# Fitting a nanobody to a putative pre-16S rRNA nuclease

This site on a putative pre-16S rRNA nuclease from Synergistota mixes an exposed hydrophobic loop with polar and charged neighbours. A binder has to cover the greasy side chains while compensating any polar groups it strips of water.

Target sequence: MPRIICLDVGTVRIGVAVSDPLGMFAQGIAVWKAEGPWMDELERAFERYDTGCLLVGLPIREDGTIGPSAQRVQDVVKAIQRRFPMITVKYWDERYSTCTATGYLLEGNVSRRKRKQSVDKIAAAVILQSYMDAKGADRF

Starting nanobody: QLQLVESGGGLVQAGGSMRLSCAASRNVGNYPMGWHRQAPGKQRELVAKILNGYPSYADSVKGRFTISRDNTKNTVYLQMNSLKVEDTAVYYCAAFDAETERVYWGQGTQVTVSS

Computed backbone of the complex, before any changes:
Amino acid sequence: MPRIICLDVGTVRIGVAVSDPLGMFAQGIAVWKAEGPWMDELERAFERYDTGCLLVGLPIREDGTIGPSAQRVQDVVKAIQRRFPMITVKYWDERYSTCTATGYLLEGNVSRRKRKQSVDKIAAAVILQSYMDAKGADRF
Amino acid sequence: QLQLVESGGGLVQAGGSMRLSCAASRNVGNYPMGWHRQAPGKQRELVAKILNGYPSYADSVKGRFTISRDNTKNTVYLQMNSLKVEDTAVYYCAAFDAETERVYWGQGTQVTVSS
Repeated sequence: MPRIICLDVGTVRIGVAVSDPLGMFAQGIAVWKAEGPWMDELERAFERYDTGCLLVGLPIREDGTIGPSAQRVQDVVKAIQRRFPMITVKYWDERYSTCTATGYLLEGNVSRRKRKQSVDKIAAAVILQSYMDAKGADRF
Repeated sequence: QLQLVESGGGLVQAGGSMRLSCAASRNVGNYPMGWHRQAPGKQRELVAKILNGYPSYADSVKGRFTISRDNTKNTVYLQMNSLKVEDTAVYYCAAFDAETERVYWGQGTQVTVSS
């Protein structure tokens, strides 16, 4: 199955998750500073996981409209596509990041304390897990 | 370095039950694990998965199949109830080691559901 890299694009930090090769679970792998060389980090992630599949969380308003937060994320994605024109990008509406995916990851974090995942890694992993549970990794 | 061995497959009538076992050659209590199946002429599909004692299922088997793990025996189980002819496939156990990025597959066990 293709690996999927997922970004939770914040104004200060970018949370990063990746799918496993079996398409079963998302795992948070990094937090990048938005003011740092995160484009270079993303390039290394595409190489490390041998993928061009990028999922990006989109913070759509509850009424389904695009607000300033979602527009900012879309502008960041345009910059990513200019840097990496051969990648496939999909958005995942963050309203679909349900209690089921959150509950699963939160309980996983409690039982896996030695890995010490940060909150920002967890947010990216929730987005990716929600996508995988809804669409399946093999349909990207 | 890790071997997975499935057992428990065979022939069963529709509506029947069967339990598959996947024995690991060492402790894998911290690995994501799952059952996949491949019917003739079809792609391998995820059926059930378990991490940290929390199971999840494909829609096609939800309510009929139960995945469980016994870490004292390094074994993962798939209890299959209310079996349908459409459940006929080779069933594969899989594990993922996120630290080494290694995927491990068993050889598979045949499940045949006759009507």

Numbering is sequential along each chain, not by antibody convention. Nothing here is measured: structures and outcomes alike are computed.

Initially, the binder's CDRs and framework surround the target's Asp20–Phe25 loop, while CDR2 also reaches the helix bearing Tyr104 and Glu107. This nanobody is the first working design.

## 1. K49F and N52T

Binder Lys49 lies against target Met24 and Phe25, hydrogen-bonds to the Met24 backbone and pairs with Asp133. Binder Asn52 grazes target Gly108 and Arg112. The mutant is predicted to underperform the working design and is dropped.

Phe49 only brushes target Met24 and Gln129, as Thr52 does Tyr104 and Glu107. Losing lysine's polar bonds is a plausible cause, though the mutations are not separated.

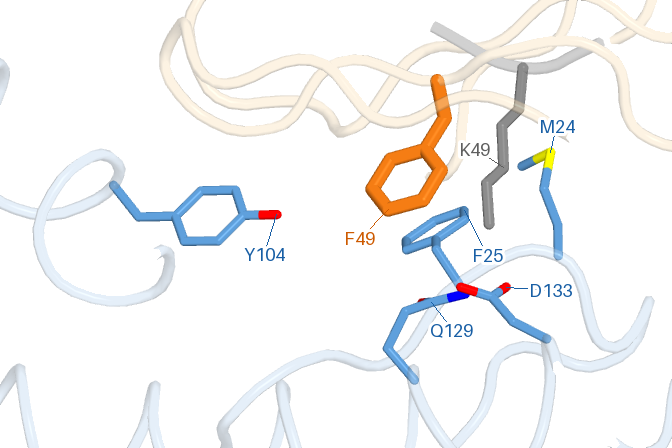
K49F (old side chain gray, new orange) is shown with target Met24, Phe25 and Asp133 (blue). Here and below, any dashes link polar atoms that lie close in one sampled model; the text counts only contacts that most of the models share.

## 2. F96Y and V103A

In CDR3, Phe96 rests on target Asp20 and Pro21, and Val103 on Pro21 and Leu22. With both mutations, the binder is expected to bind more tightly, and it becomes the working design.

Tyr96 keeps phenylalanine's partners, while Ala103 keeps only Leu22. The pose shifts: binder His36 hydrogen-bonds to the target's Leu22 backbone, and binder Glu101 loses its salt bridge to target Arg3. The smaller alanine may let the loop settle against the framework.

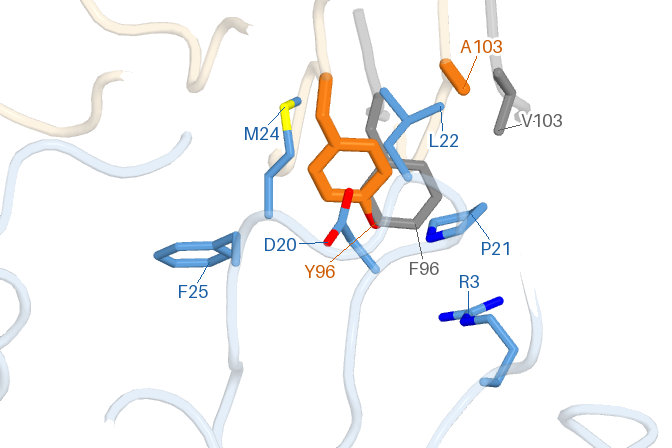
F96Y and V103A appear with target Arg3, Asp20, Pro21 and Leu22.

## 3. N30Q and Y96F

Asn30 in CDR1 skims target Asn109, and binder Tyr96 covers Asp20 and Pro21. The mutant's computed affinity trails that of the working design, which stands.

Gln30 finds no lasting partner, Phe96 covers the same residues, and the bridge to target Arg3 returns. Tyrosine may be preferred, but the contacts do not explain the loss.

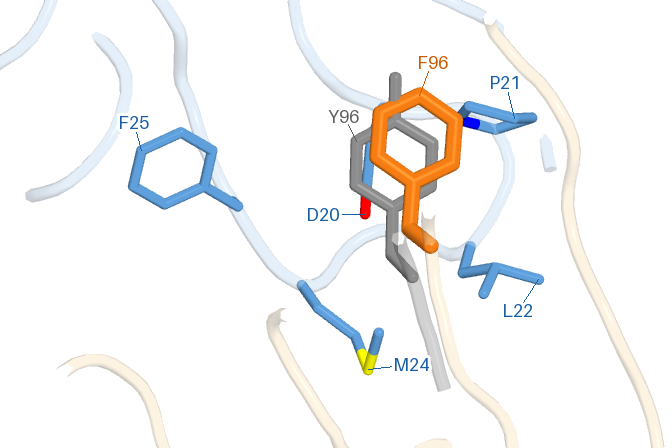
Y96F is drawn beside target Asp20, Pro21 and Phe25.

## 4. G29H and N30H

In CDR1, Gly29 has no stable target contact and Asn30 only a faint one with Asn109. Once both become histidine, the modelled interaction is undermined, so neither is kept.

His29 stays unengaged and His30 grazes target Arg112. Binder Tyr54 gains contact with target Gly103, but binder Asn52 loses a hydrogen bond to the Tyr104 backbone, suggesting an indirect cost in CDR2.

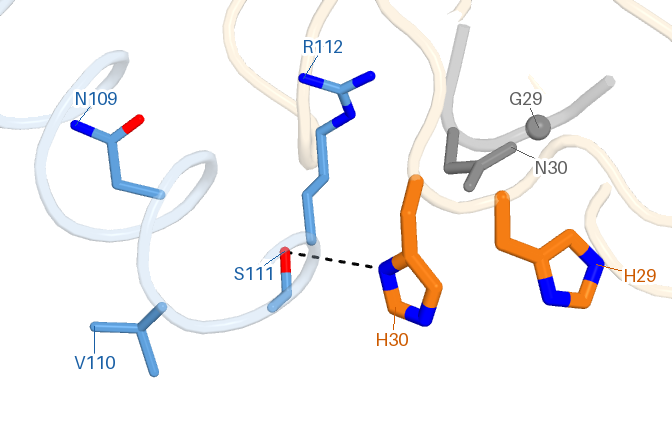
G29H and N30H appear with target Asn109 through Arg112.

## 5. N30L and G34P

Binder Asn30 and Gly34 lightly touch target Asn109 and Met24, respectively. The mutant is predicted to fall far short of the working design and is discarded.

No reliable binding arrangement emerges. Proline restricts the backbone and removes an amide hydrogen, so it may distort the end of CDR1, though leucine could contribute.

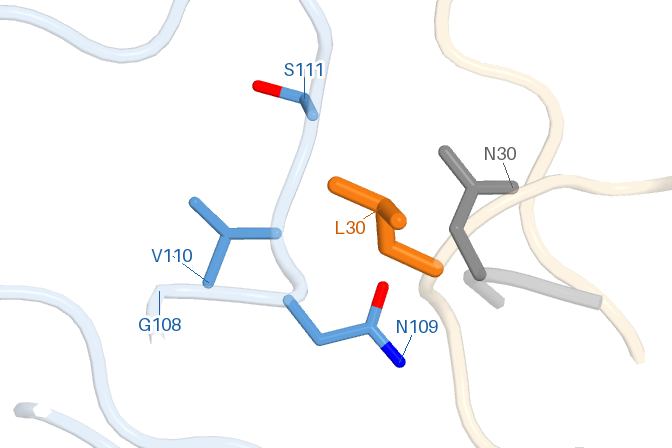
N30L is overlaid on the earlier pose, near target Gly108 through Ser111.

## 6. M33V and E99D

Met33 in CDR1 brushes target Met24, while Glu99 in CDR3 has no regular partner. With these mutations, the binder is expected to bind about as before, and the working design stays.

Val33 remains marginal and Asp99 unengaged, probably leaving little to gain or lose.

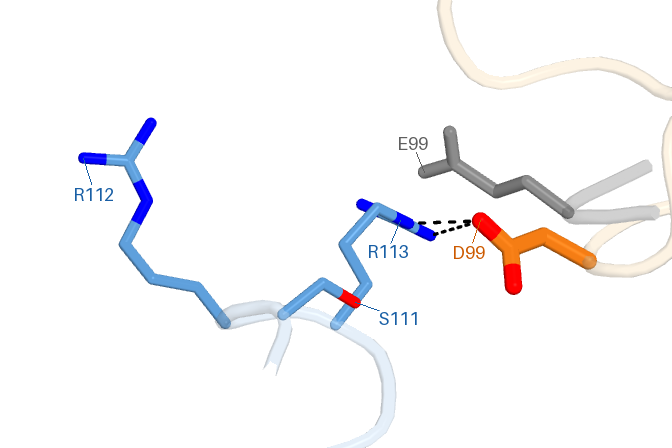
E99D is shown with target Ser111, Arg112 and Arg113.

## 7. P32V and L51Y

Pro32 in CDR1 sits against target Met24 and Phe25, and Leu51 in CDR2 against Phe25 and Tyr104. The mutant's predicted affinity exceeds that of the working design, and both mutations carry forward.

Val32 and Tyr51 keep those partners, and binder Lys49 gains a hydrogen bond to target Tyr104. A ring may fit the aromatic target residues better than leucine, or valine may relax CDR1; the pair shares the credit.

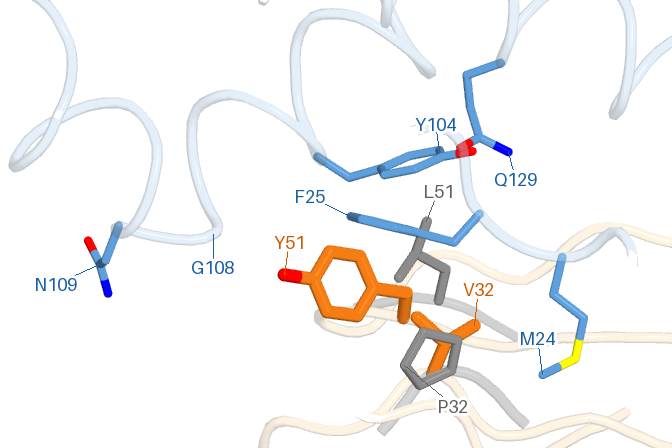
P32V and L51Y appear with target Met24, Phe25 and Tyr104.

## 8. N52Y and E99D

Binder Asn52 skirts target Tyr104, Glu107 and Gly108, and binder Glu99 is unengaged. Once both are mutated, the computed interaction is essentially preserved, and the working design is unchanged.

Tyr52 lies on target Glu107, Gly108 and Ser111, and Asp99 meets Arg112 and Lys114. These peripheral contacts may only repay the cost of displacing water.

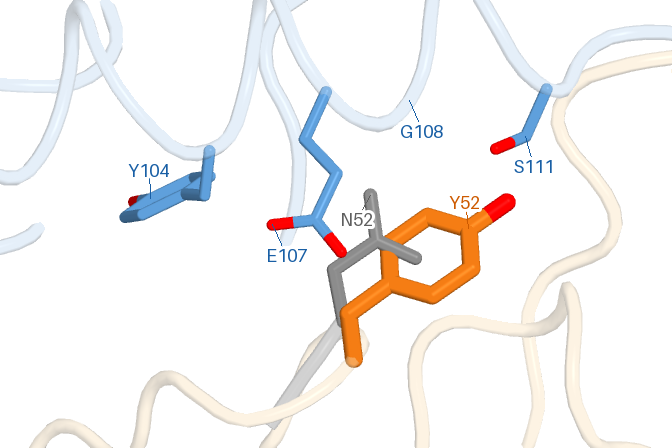
N52Y is drawn with target Tyr104, Glu107, Gly108 and Ser111.

## 9. V28T and S56T

Val28 in CDR1 makes no lasting contact, and Ser56 in CDR2 grazes target Asp133. The mutant roughly matches the working design in predicted binding and is set aside.

Thr28 remains free. Thr56 presses on Asp133, but binder Tyr54 leaves target Thr100, possibly an even trade.

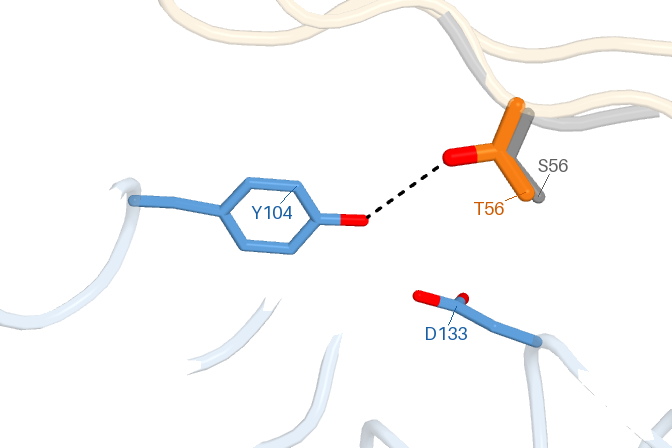
S56T appears beside target Tyr104 and Asp133.

## 10. N52E and E99D

Binder Asn52 again starts at the edge of the target's Tyr104 helix, with binder Glu99 unpaired. With both replaced, the binder is expected to hold about as before, and neither mutation is retained.

Asp99 forms a salt bridge with target Arg112 and a backbone hydrogen bond to Arg115. Glu52 touches target Gly108 but approaches Glu107, where repulsion may offset any gain.

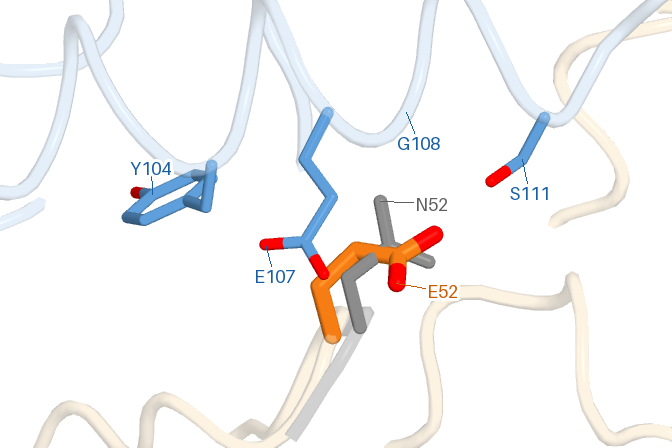
N52E is shown with target Tyr104, Glu107 and Gly108.

## 11. Y96F and A103V

Binder Tyr96 now contacts target Asp20, Pro21 and Phe25 and hydrogen-bonds to Gln27, while binder Ala103 rests on Leu22. The predicted affinity of this double reversion trails far behind, so the working design stands.

Phe96 loses Pro21 and the Gln27 bond, and Val103 reaches Pro21 as well as Leu22. The missing hydroxyl, valine's bulk or both may unseat the loop, consistent with mutant 2.

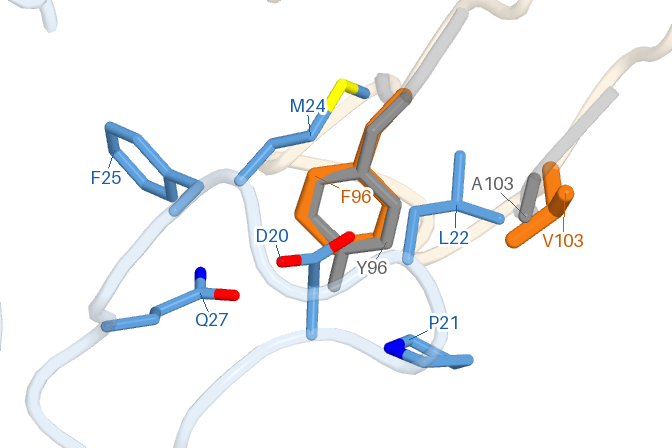
Y96F and A103V appear with target Pro21, Leu22, Phe25 and Gln27.

## 12. G34A and Y54S

Binder Gly34 just reaches target Met24. Binder Tyr54 spans target Thr100, Tyr104 and Glu107, hydrogen-bonding to the last. Once both are mutated, the modelled interaction is severely undermined, and the pair is dropped.

Ala34 presses on Met24, while Ser54 retains only Tyr104. Crowding at Met24 or reduced coverage of the helix could be responsible.

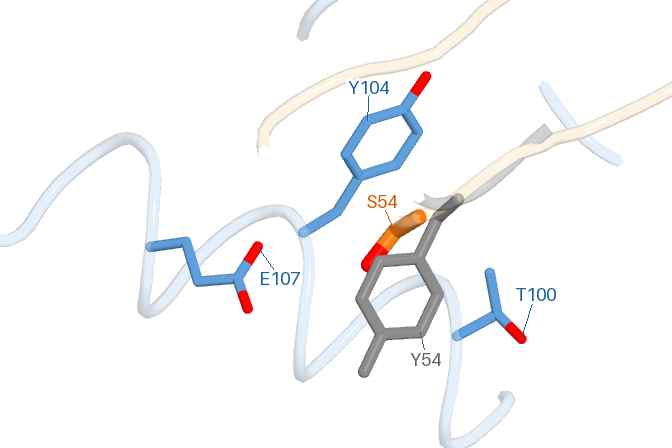
Y54S is drawn with target Thr100, Tyr104 and Glu107.

## 13. N52Y and P55T

In CDR2, Asn52 skims the target's Tyr104 helix and Pro55 has no persistent contact. The mutant is predicted to underperform the working design by a wide margin and is discarded.

The binder shifts, placing Tyr52 on target Leu105, Val110 and Ile122 and breaking the bond from binder Lys49 to Tyr104. Thr55 stays unengaged. Since mutant 8 tolerates N52Y, proline may help shape CDR2.

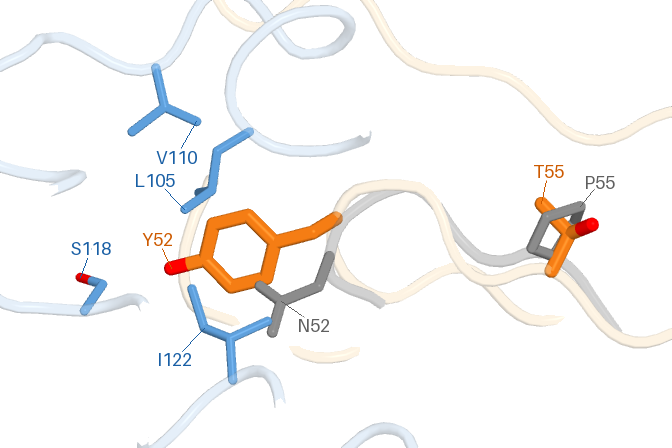
N52Y and P55T appear near target Leu105, Val110 and Ile122, with the old binder overlaid on the new pose.

## 14. N52Y and A103V

Binder Asn52 brushes target Tyr104, Glu107 and Gly108, and binder Ala103 touches Leu22. With these mutations, the binder is expected to bind far more loosely, so the working design remains.

The mutant cannot be placed with confidence. Read alongside mutants 8 and 11, this casts suspicion on Val103 without isolating it.

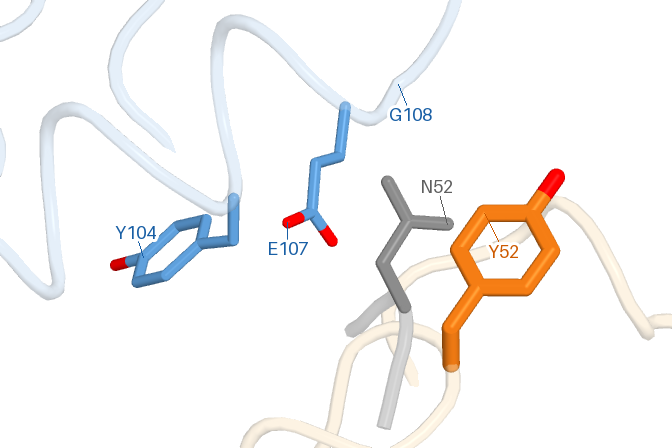
N52Y is superimposed on the earlier pose, beside target Tyr104, Glu107 and Gly108.

## 15. Y54S and A98P

Binder Tyr54 covers target Thr100, Tyr104 and Glu107. Ala98 in CDR3 touches target Phe25 and makes a backbone hydrogen bond to Gln27. The mutant's computed affinity about equals that of the working design, which is kept.

Pro98 preserves alanine's contacts, Ser54 disengages, and binder Lys49 loses its bond to the target's Met24 backbone. Unless proline compensates, Tyr54 seems dispensable, making G34A the likelier problem in mutant 12.

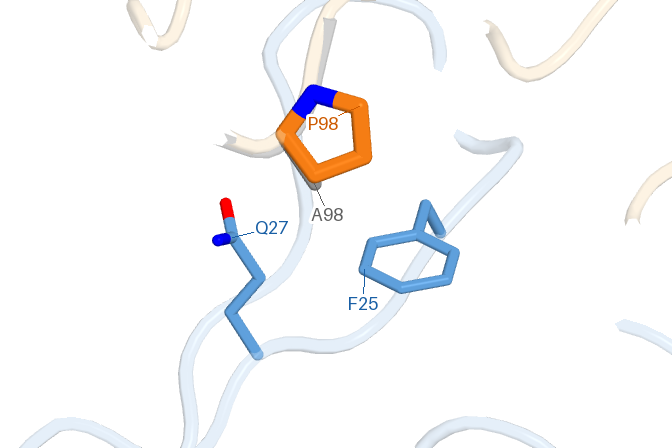
A98P is shown with target Phe25 and Gln27.

## 16. K49L and Y96H

Binder Lys49 links target Met24, Tyr104 and Asp133, while binder Tyr96 engages Asp20, Pro21, Phe25 and Gln27. Once both are replaced, the predicted interaction is greatly weakened, and neither mutation is kept.

There is no dependable pose to inspect. Leucine cannot supply lysine's polar bonds and histidine is shorter than tyrosine, so either could contribute.

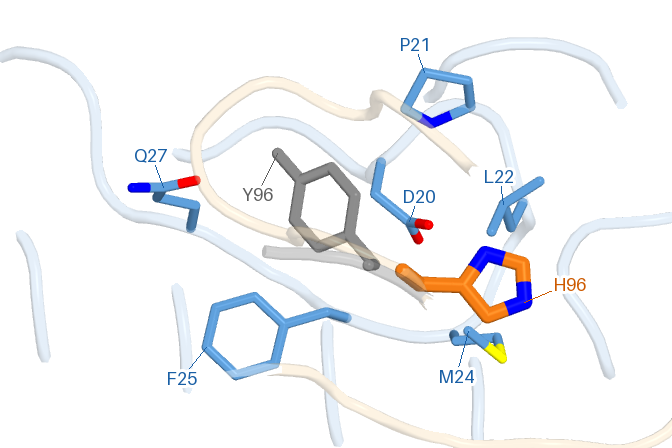
Y96H is overlaid on the earlier pose, with target Asp20, Pro21, Phe25 and Gln27.

## What this target wants

The best design is mutant 7, carrying P32V, L51Y, F96Y and V103A. Its interface is confidently modelled, and its predicted binding is far better than the starting nanobody's.

Final sequence: QLQLVESGGGLVQAGGSMRLSCAASRNVGNYVMGWHRQAPGKQRELVAKIYNGYPSYADSVKGRFTISRDNTKNTVYLQMNSLKVEDTAVYYCAAYDAETERAYWGQGTQVTVSS

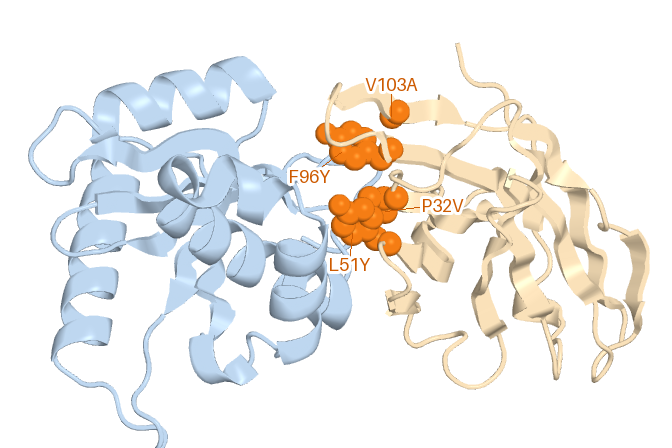
The final complex shows the target in pale blue, the binder in pale orange and the mutated side chains as orange spheres.

The predictions favor a close fit around the target's Leu22, Met24 and Phe25, supplied by binder Val32, His36, Leu46, Tyr51 and Trp105. They also favor polar anchors in the binder: Lys49 facing target Asp133 and Tyr104, and Tyr96 reaching target Gln27. Small residues appear to suit binder positions 34 and 103, and an aromatic ring position 51. Because every mutant pairs mutations, these assignments remain inferences.

The predictions disfavor hydrophobic replacements for Lys49, loss of Tyr96, bulk at 34 or 103, and possibly changes to Asn30 or Pro55. Added contacts from binder positions 52, 56 and 99 bring no computed gain, so the fit around the target's hydrophobic loop appears to matter most.